Editing an antibody against an XRE family regulator

The starting design is an antibody Fv that sits across helices and loops of its target, an XRE family transcriptional regulator from Cyanophyceae. Its structures, like every effect on binding described here, come from computation rather than experiment.

Target: MFLTATRMDMKELREKAGLSAEEAAFKLGVAHSTIRNWESGKTEPSLGVTKISELLRLYQCTFEQLEEAVRETRTKIH

Starting design: VH: QVQLVQSGAEVKKPGASVKVSCKASGYIFEDDRFTWVRQAPGQGLEWMGWIWNFFGLINYAQRLQGRVTMTTDTSTSTAYMELRSLRSDDTAVYYCARITPIPGGGLYYYFDPWGQGTLVTVSS VL: DIQMTQSPSSLSASVGDRVTITCRASQSVSHFLNWYQQKPGKAPKLLISAVSYLHSGVPSRFSGSGSGTDFTLTISSLQPDDFATYYCQQVHGKVYTFGQGTKLEIK

Computed backbone of the complex, before any changes:
Amino acid sequence: MFLTATRMDMKELREKAGLSAEEAAFKLGVAHSTIRNWESGKTEPSLGVTKISELLRLYQCTFEQLEEAVRETRTKIH
Amino acid sequence: QVQLVQSGAEVKKPGASVKVSCKASGYIFEDDRFTWVRQAPGQGLEWMGWIWNFFGLINYAQRLQGRVTMTTDTSTSTAYMELRSLRSDDTAVYYCARITPIPGGGLYYYFDPWGQGTLVTVSS
Amino acid sequence: DIQMTQSPSSLSASVGDRVTITCRASQSVSHFLNWYQQKPGKAPKLLISAVSYLHSGVPSRFSGSGSGTDFTLTISSLQPDDFATYYCQQVHGKVYTFGQGTKLEIK
């Protein structure tokens, strides 16, 4: 697969999926603050395998794209 | 072998509503987003919105917000688009399509397959 | 919303010609850019996704390039089957938009 790295951060992944932070939190069964902490780089997703699978489906991304987004969020000056 | 088959052509008067159906065959209705695109005579393609069947999520084009409703019926594998308060400039062919990711590509989507289109004519 | 502008709006060309169609986005869409072909009375047909990913069954004379805001579709040697209208489409955000189309006619 020749696909280029997206260079998207965690917030951009959620927004590309068409989700508000509130919708993402609801569908994943996590607190609103958990979504915000992921997107600010304060924490990263630290979930069991089945919950990670749900996150990938909801954000419609690959694990590699999620990992890239975590890294992108941490390296951005925000 | 996924196919999308749409309901037949409709003629409507201004102020009426139209509901177009799009039946999926050849697979189970799961993890798919469906989208609607219209095309006025001699004009280009206009994206109308999408519905994310599995999650029950919807996103409408801003120009159509408040006039369009998209729904699905999982038991019949059918997507619906209803456009209300019709005007003459709503005369168009209305297409449904599946929003499909490149295999293993995640965020890289495209529209395939497409339905055959449904002509909606709005005239007094 | 991200506006997509195609150039030219129409062109005439002969079989065997090299044809280039451009698409410009009002802001960066990264590599989230698709190309479709549409013939009269038919639904659009996917040609290329992710700027340059050629889909199965699409002839190799079609190619795509670009990134960010500027993209091209190239037909290396035009065939009779290629006379159609071509649309670019961005899928960068949650709102998807098409270019206005480029009509390719026989000269």

Binder residues are marked HC (heavy chain) or LC (light chain) and numbered sequentially along each chain; unmarked residues belong to the target. CDR-H2 rests against Arg57, Leu58 and Gln60. CDR-H3 reaches from the target's N-terminus to Gln65, with HC Leu107 lying among Thr6, Leu13, Lys16, Cys61 and Gln65. The light chain meets the N-terminal loop and Lys16. Each design is compared with the template, the best design so far.

HC Gly106Leu/LC Tyr53Asn versus the template: predicted binding is far weaker, with no reliable placement on the target. HC Gly106, in CDR-H3, grazes Gln60, Cys61, Thr62 and Gln65, while LC Tyr53 rests on Met1. Crowding by leucine or loss of the aromatic contact could be responsible.

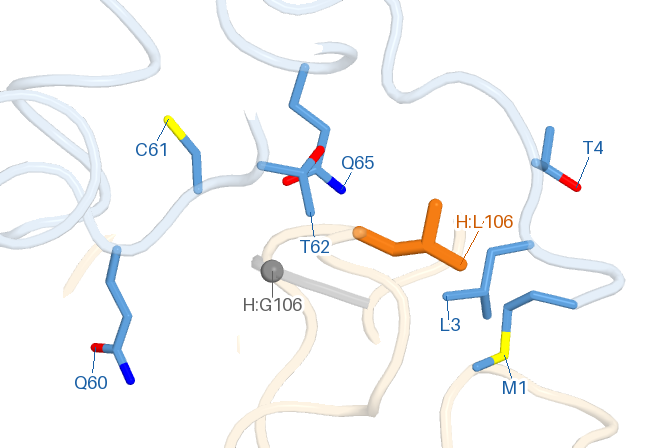
HC Gly106Leu laid onto the template's pose near target Gln60, Cys61, Thr62 and Gln65, with the old side chain gray, the new one orange and target residues blue. The close-ups each come from a single predicted structure, whose polar contacts are dashed; the text follows the consensus of the predictions, so the two can differ.

For HC Gly106Pro, the predicted outcome is a large loss of affinity, again without a dependable pose. Proline adds bulk, restricts the backbone and removes its NH group, so the loop may need glycine's small size or flexibility.

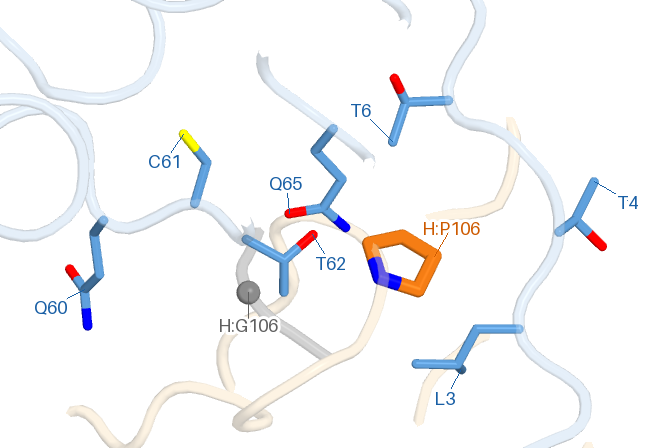
HC Gly106Pro laid onto the template's pose near target Gln60, Cys61, Thr62 and Gln65.

After LC His92Trp, modelled binding remains comparable, and the template stays. This CDR-L3 position gives up a backbone hydrogen bond to Lys16 and gains a contact with Met8, while HC Tyr109 loses its packing against Lys16. The new hydrophobic contact may roughly offset those losses.

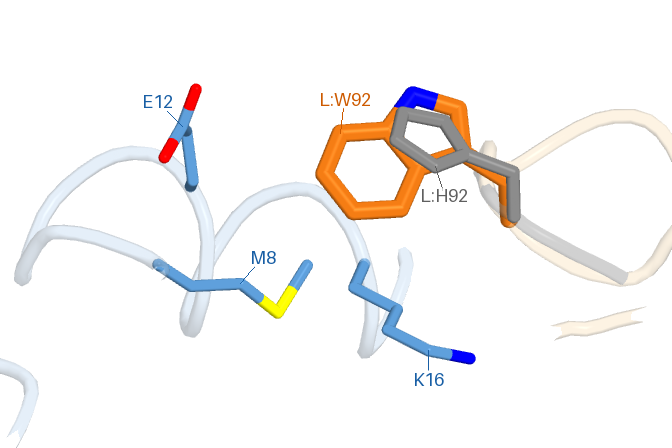
LC His92Trp beside target Met8, Glu12 and Lys16.

With HC Trp52Phe/HC Tyr109Asn, the binder is expected to hold the target far less firmly, and its position becomes uncertain. In the template, HC Trp52 lies against Gln60 and HC Tyr109 against Lys16. Both side chains shrink, so this design alone cannot say which matters.

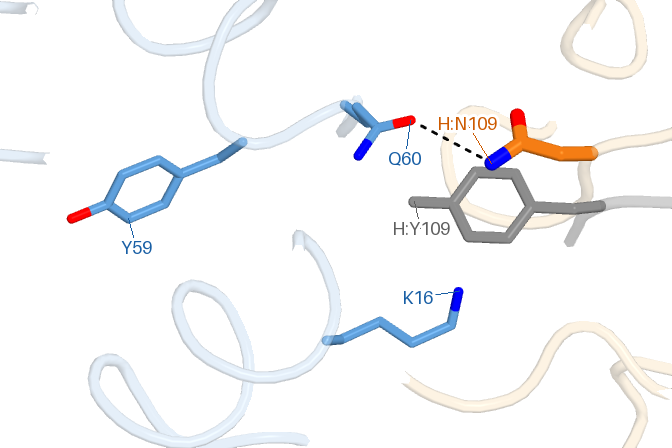
HC Tyr109Asn with target Lys16, Tyr59 and Gln60.

With HC Asp31Thr/HC Pro103Ile introduced, predicted affinity falls sharply and no trustworthy pose emerges. Threonine cannot reproduce the salt bridge from HC Asp31, in CDR-H1, to Arg57. HC Pro103 only brushes Met1 but may help shape CDR-H3, leaving both edits suspect.

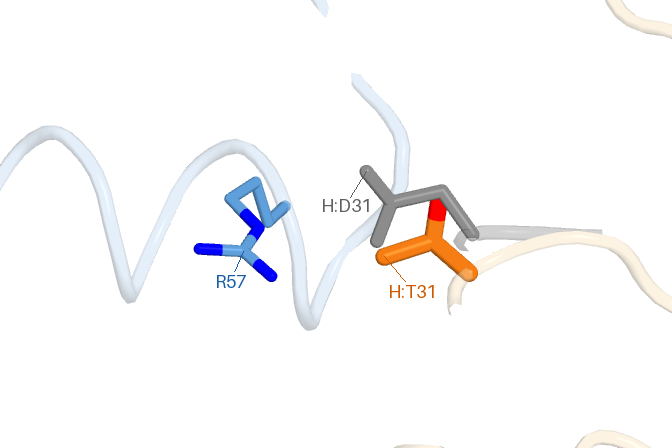
HC Asp31Thr laid onto the template's pose beside target Arg57.

Relative to the template, HC Ile102Tyr makes a much poorer predicted binder, with no settled placement. The isoleucine in CDR-H3 nestles against Met1 and Leu3. A longer ring with a polar tip may not fit this hydrophobic spot.

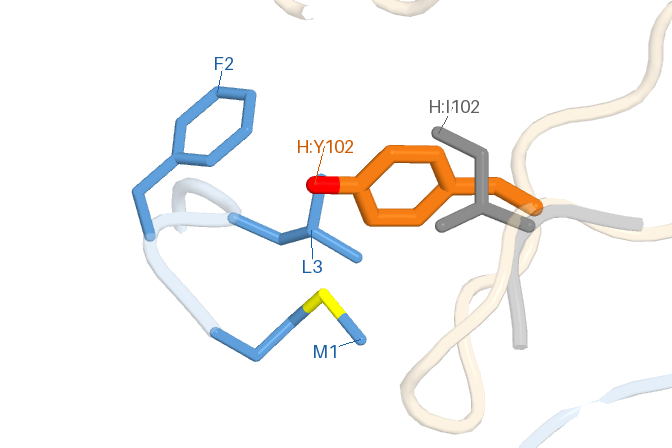
HC Ile102Tyr laid onto the template's pose near target Met1, Phe2 and Leu3.

HC Trp52Phe versus the template: predicted binding is stronger, and this design becomes the template. Both rings lie against Gln60, so the contacts do not explain the gain, though the smaller one may fit more easily. The result points to HC Tyr109Asn, alone or in combination, as the trouble in the earlier pair.

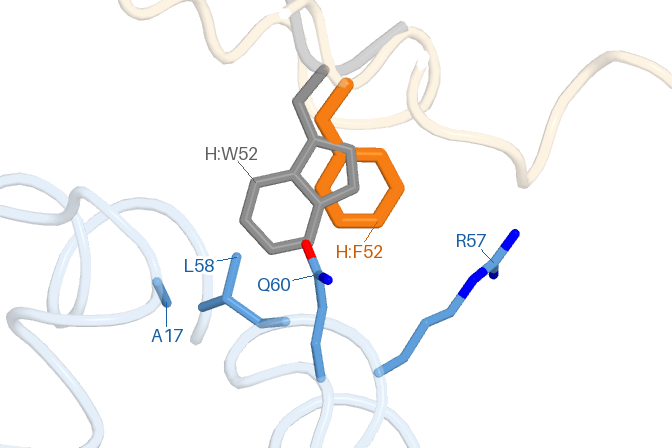
HC Trp52Phe among target Ala17, Arg57, Leu58 and Gln60.

For HC Phe52Tyr/LC Lys94Gly, the predicted outcome is a large loss of affinity. The tyrosine keeps the Gln60 contact and adds a hydrogen bond to the backbone of Arg57, but glycine removes the CDR-L3 side chain that rested on Gly18. HC Tyr109 and LC His92 lose their hydrogen bonds to Lys16, and LC His31 leaves Thr4. New contacts elsewhere, including one from the HC Leu107 backbone to Lys16, apparently do not compensate.

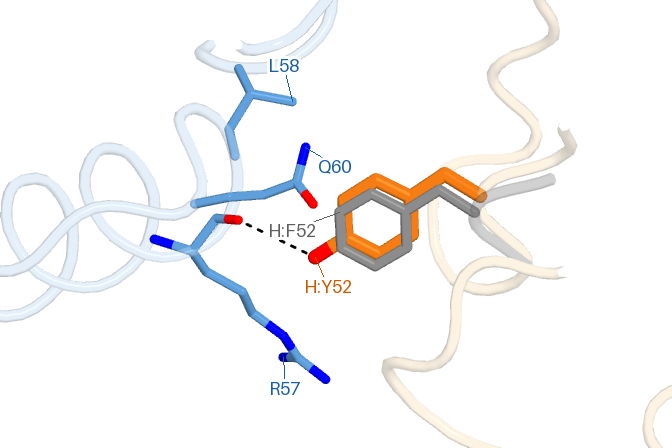
HC Phe52Tyr beside target Arg57, Leu58 and Gln60.

After LC Ala50Leu, modelled binding deteriorates greatly, and the binder cannot be placed with confidence. The alanine in CDR-L2 only skims Leu3. Leucine might seem a natural partner for it, but there may be no room for the larger side chain.

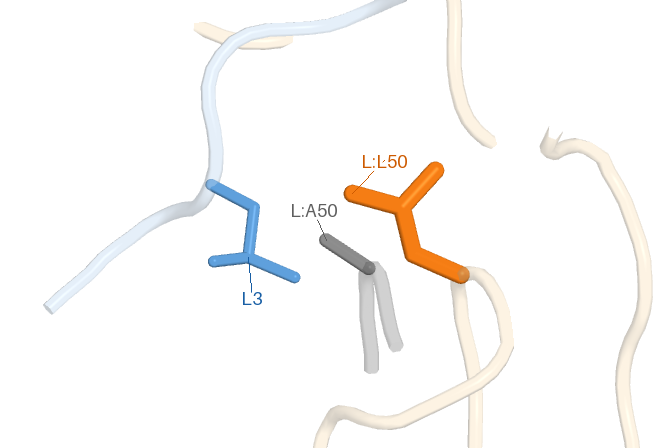
LC Ala50Leu beside target Leu3.

With HC Gly106Pro, now on the template carrying HC Phe52, the binder is expected to hold the target far less firmly. Again no reliable pose appears. The change in CDR-H2 seems not to ease the difficulty of replacing the glycine beside Gln60, Cys61 and Thr62.

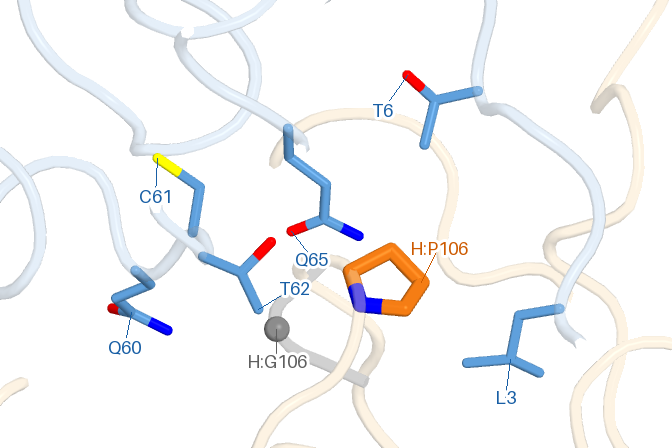
HC Gly106Pro laid onto the template's pose near target Gln60, Cys61, Thr62 and Gln65.

With HC Phe54Tyr introduced, predicted affinity rises, and the edit joins the template. The phenylalanine in CDR-H2 lay against Arg57. Tyrosine keeps that contact, extends it to Glu54 and hydrogen-bonds to both. A hydroxyl probably suits this charged helical surface because it can both donate and accept hydrogen bonds while the ring stays in contact.

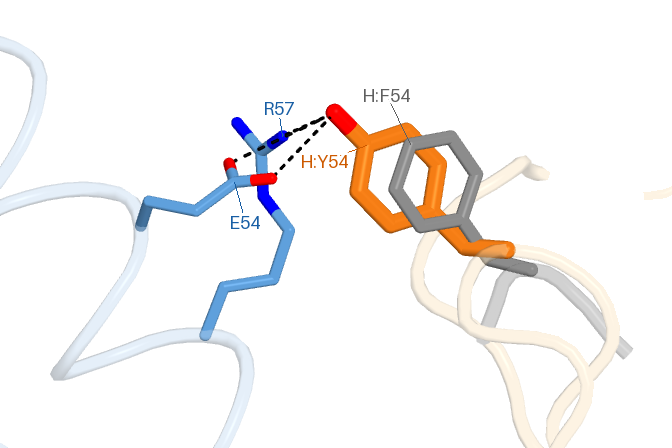
HC Phe54Tyr with target Glu54 and Arg57.

Relative to the template, HC Gly105Asn/LC His92Trp makes a poorer predicted binder. The asparagine meets Leu3, but the glycine's backbone hydrogen bond to Gln65 disappears, as does that of HC Leu107. The tryptophan lies against Met8 and Lys16 without the histidine's backbone bond, and HC Tyr108 leaves Thr6. Since LC His92Trp was about neutral on an earlier template, suspicion leans toward the CDR-H3 edit.

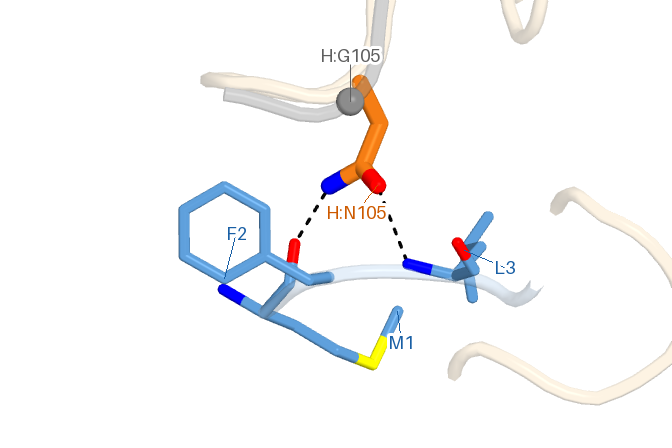
HC Gly105Asn near target Met1, Phe2 and Leu3.

HC Gly56Asp/LC Ser30Arg versus the template: predicted binding is stronger, and both edits are carried forward. Where the CDR-L1 serine only grazed Thr6, arginine hydrogen-bonds to the backbone of Thr6 and Arg7, lies along Met8 and forms a salt bridge with Glu12, although it also approaches the like charge of Lys76. The aspartate merely brushes Lys27, from a CDR-H2 position that had no steady contact. HC Tyr108 also gains packing against Thr4. The contacts suggest a larger role for the arginine, but neither edit is tested alone.

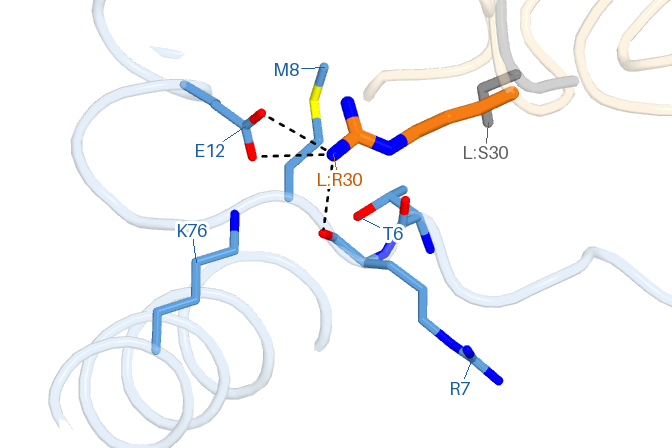
LC Ser30Arg with target Thr6, Arg7, Met8, Glu12 and Lys76.

For HC Gly105Asn/HC Gly106Pro, the predicted outcome is a loss of affinity. Here proline does fit into a pose, against Gln60, Cys61 and Thr62, and asparagine hydrogen-bonds to Gln65 and the backbone of Leu3. However, HC Leu107 exchanges its backbone bonds to Gln60 and Gln65 for one to Lys16, and HC Ile102 leaves Leu3. The new side chains seem to make their contacts at the expense of their neighbors.

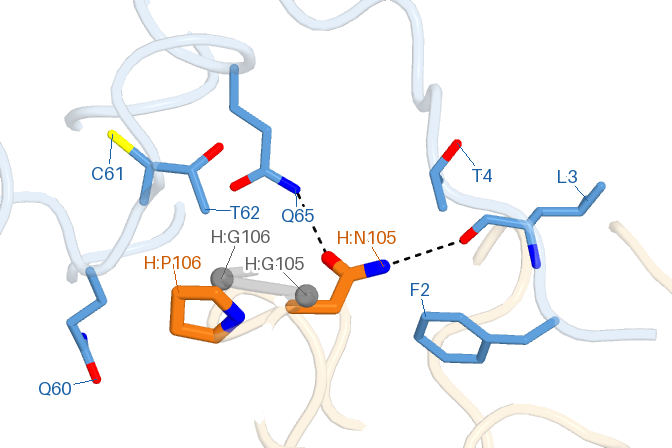
HC Gly105Asn/HC Gly106Pro near target Leu3, Gln60, Cys61, Thr62 and Gln65.

After LC Phe32Trp/LC Gly93Thr, modelled binding deteriorates greatly, leaving no credible pose. LC Phe32 sits among Thr6, Met8 and Lys16, and LC Gly93 just reaches Lys16. Both edits add bulk around that lysine, and either could crowd it.

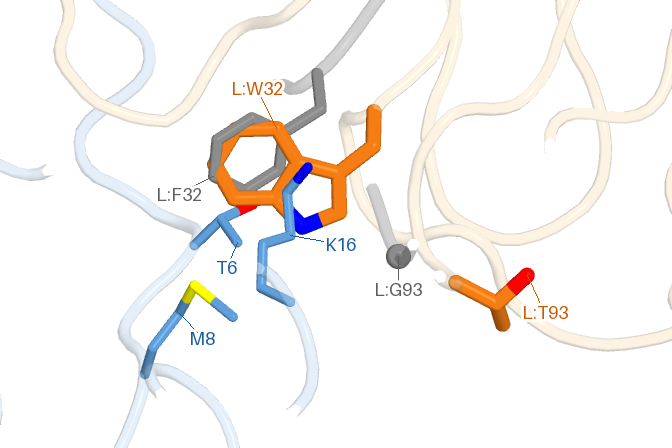
LC Phe32Trp/LC Gly93Thr near target Thr6, Met8 and Lys16.

With HC Tyr54Lys/HC Gly106Asp, the binder is expected to hold the target far less firmly, and its placement is unresolved. Lysine removes the ring and hydroxyl that engaged Glu54 and Arg57, and could repel the arginine. Aspartate puts a charged side chain where glycine had none. Their effects cannot be separated.

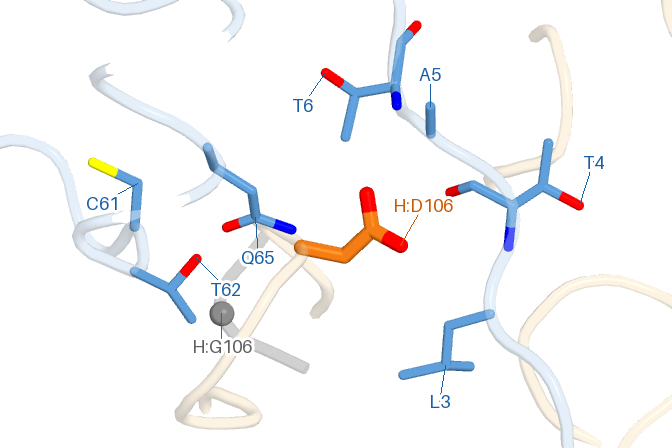
HC Gly106Asp laid onto the template's pose near target Cys61, Thr62 and Gln65.

With HC Gly105Ser/HC Tyr108Phe introduced, predicted affinity falls. Phenylalanine keeps the Thr6 contact but loses the tyrosine's packing against Thr4 and its hydrogen bond to that residue's backbone. Serine only skims Thr62 and Gln65. The HC Gly106 backbone now bonds to Gln65 in place of HC positions 105 and 107, and HC Tyr109 shifts from Lys16 to the backbone of Gln60. The missing hydroxyl, a rearranged loop or both may account for the loss.

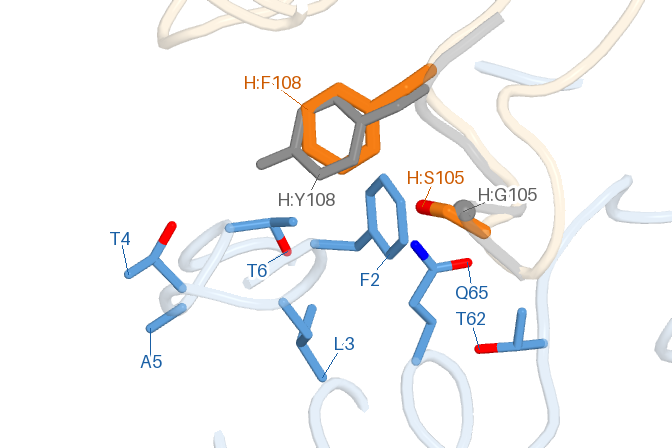
HC Gly105Ser/HC Tyr108Phe near target Thr4, Thr6, Thr62 and Gln65.

The best design overall carries HC Trp52Phe/HC Phe54Tyr/HC Gly56Asp/LC Ser30Arg. It is predicted to bind far better than the starting design, with a confidently modelled interface.

Final design: VH: QVQLVQSGAEVKKPGASVKVSCKASGYIFEDDRFTWVRQAPGQGLEWMGWIFNYFDLINYAQRLQGRVTMTTDTSTSTAYMELRSLRSDDTAVYYCARITPIPGGGLYYYFDPWGQGTLVTVSS VL: DIQMTQSPSSLSASVGDRVTITCRASQSVRHFLNWYQQKPGKAPKLLISAVSYLHSGVPSRFSGSGSGTDFTLTISSLQPDDFATYYCQQVHGKVYTFGQGTKLEIK

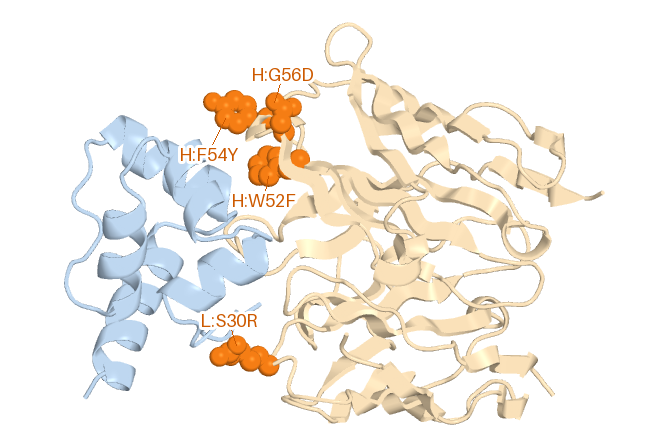
The final complex, with the target pale blue, the binder pale orange and the side chains that differ from the start as orange spheres.

For this target, the predictions favor aromatic CDR-H2 side chains around Arg57: phenylalanine at HC 52 against Gln60, tyrosine at HC 54 bonding to Glu54 and Arg57, and the unedited HC Phe55 against Leu58. They also favor arginine at LC 30, reaching Glu12 and the N-terminal loop, paired with aspartate at HC 56.

The center of the modelled interface rests on HC Leu107, with its hydrophobic side chain and backbone bonds to Gln60 and Gln65, and on Lys16, which is held by HC Tyr109, LC Phe32 and the backbone of LC Val91 and LC His92. Along the N-terminus, the predictions favor keeping a compact aliphatic residue at HC 102, alanine at LC 50 and tyrosine at HC 108.

They argue against added bulk at HC 102 or LC 50, and against replacing the glycines at HC 105 and HC 106, since every design that does so is predicted to bind less well. A position that scarcely touches the target may have no space to spare, and a new contact appears most useful when it leaves those around Lys16 and Gln65 intact.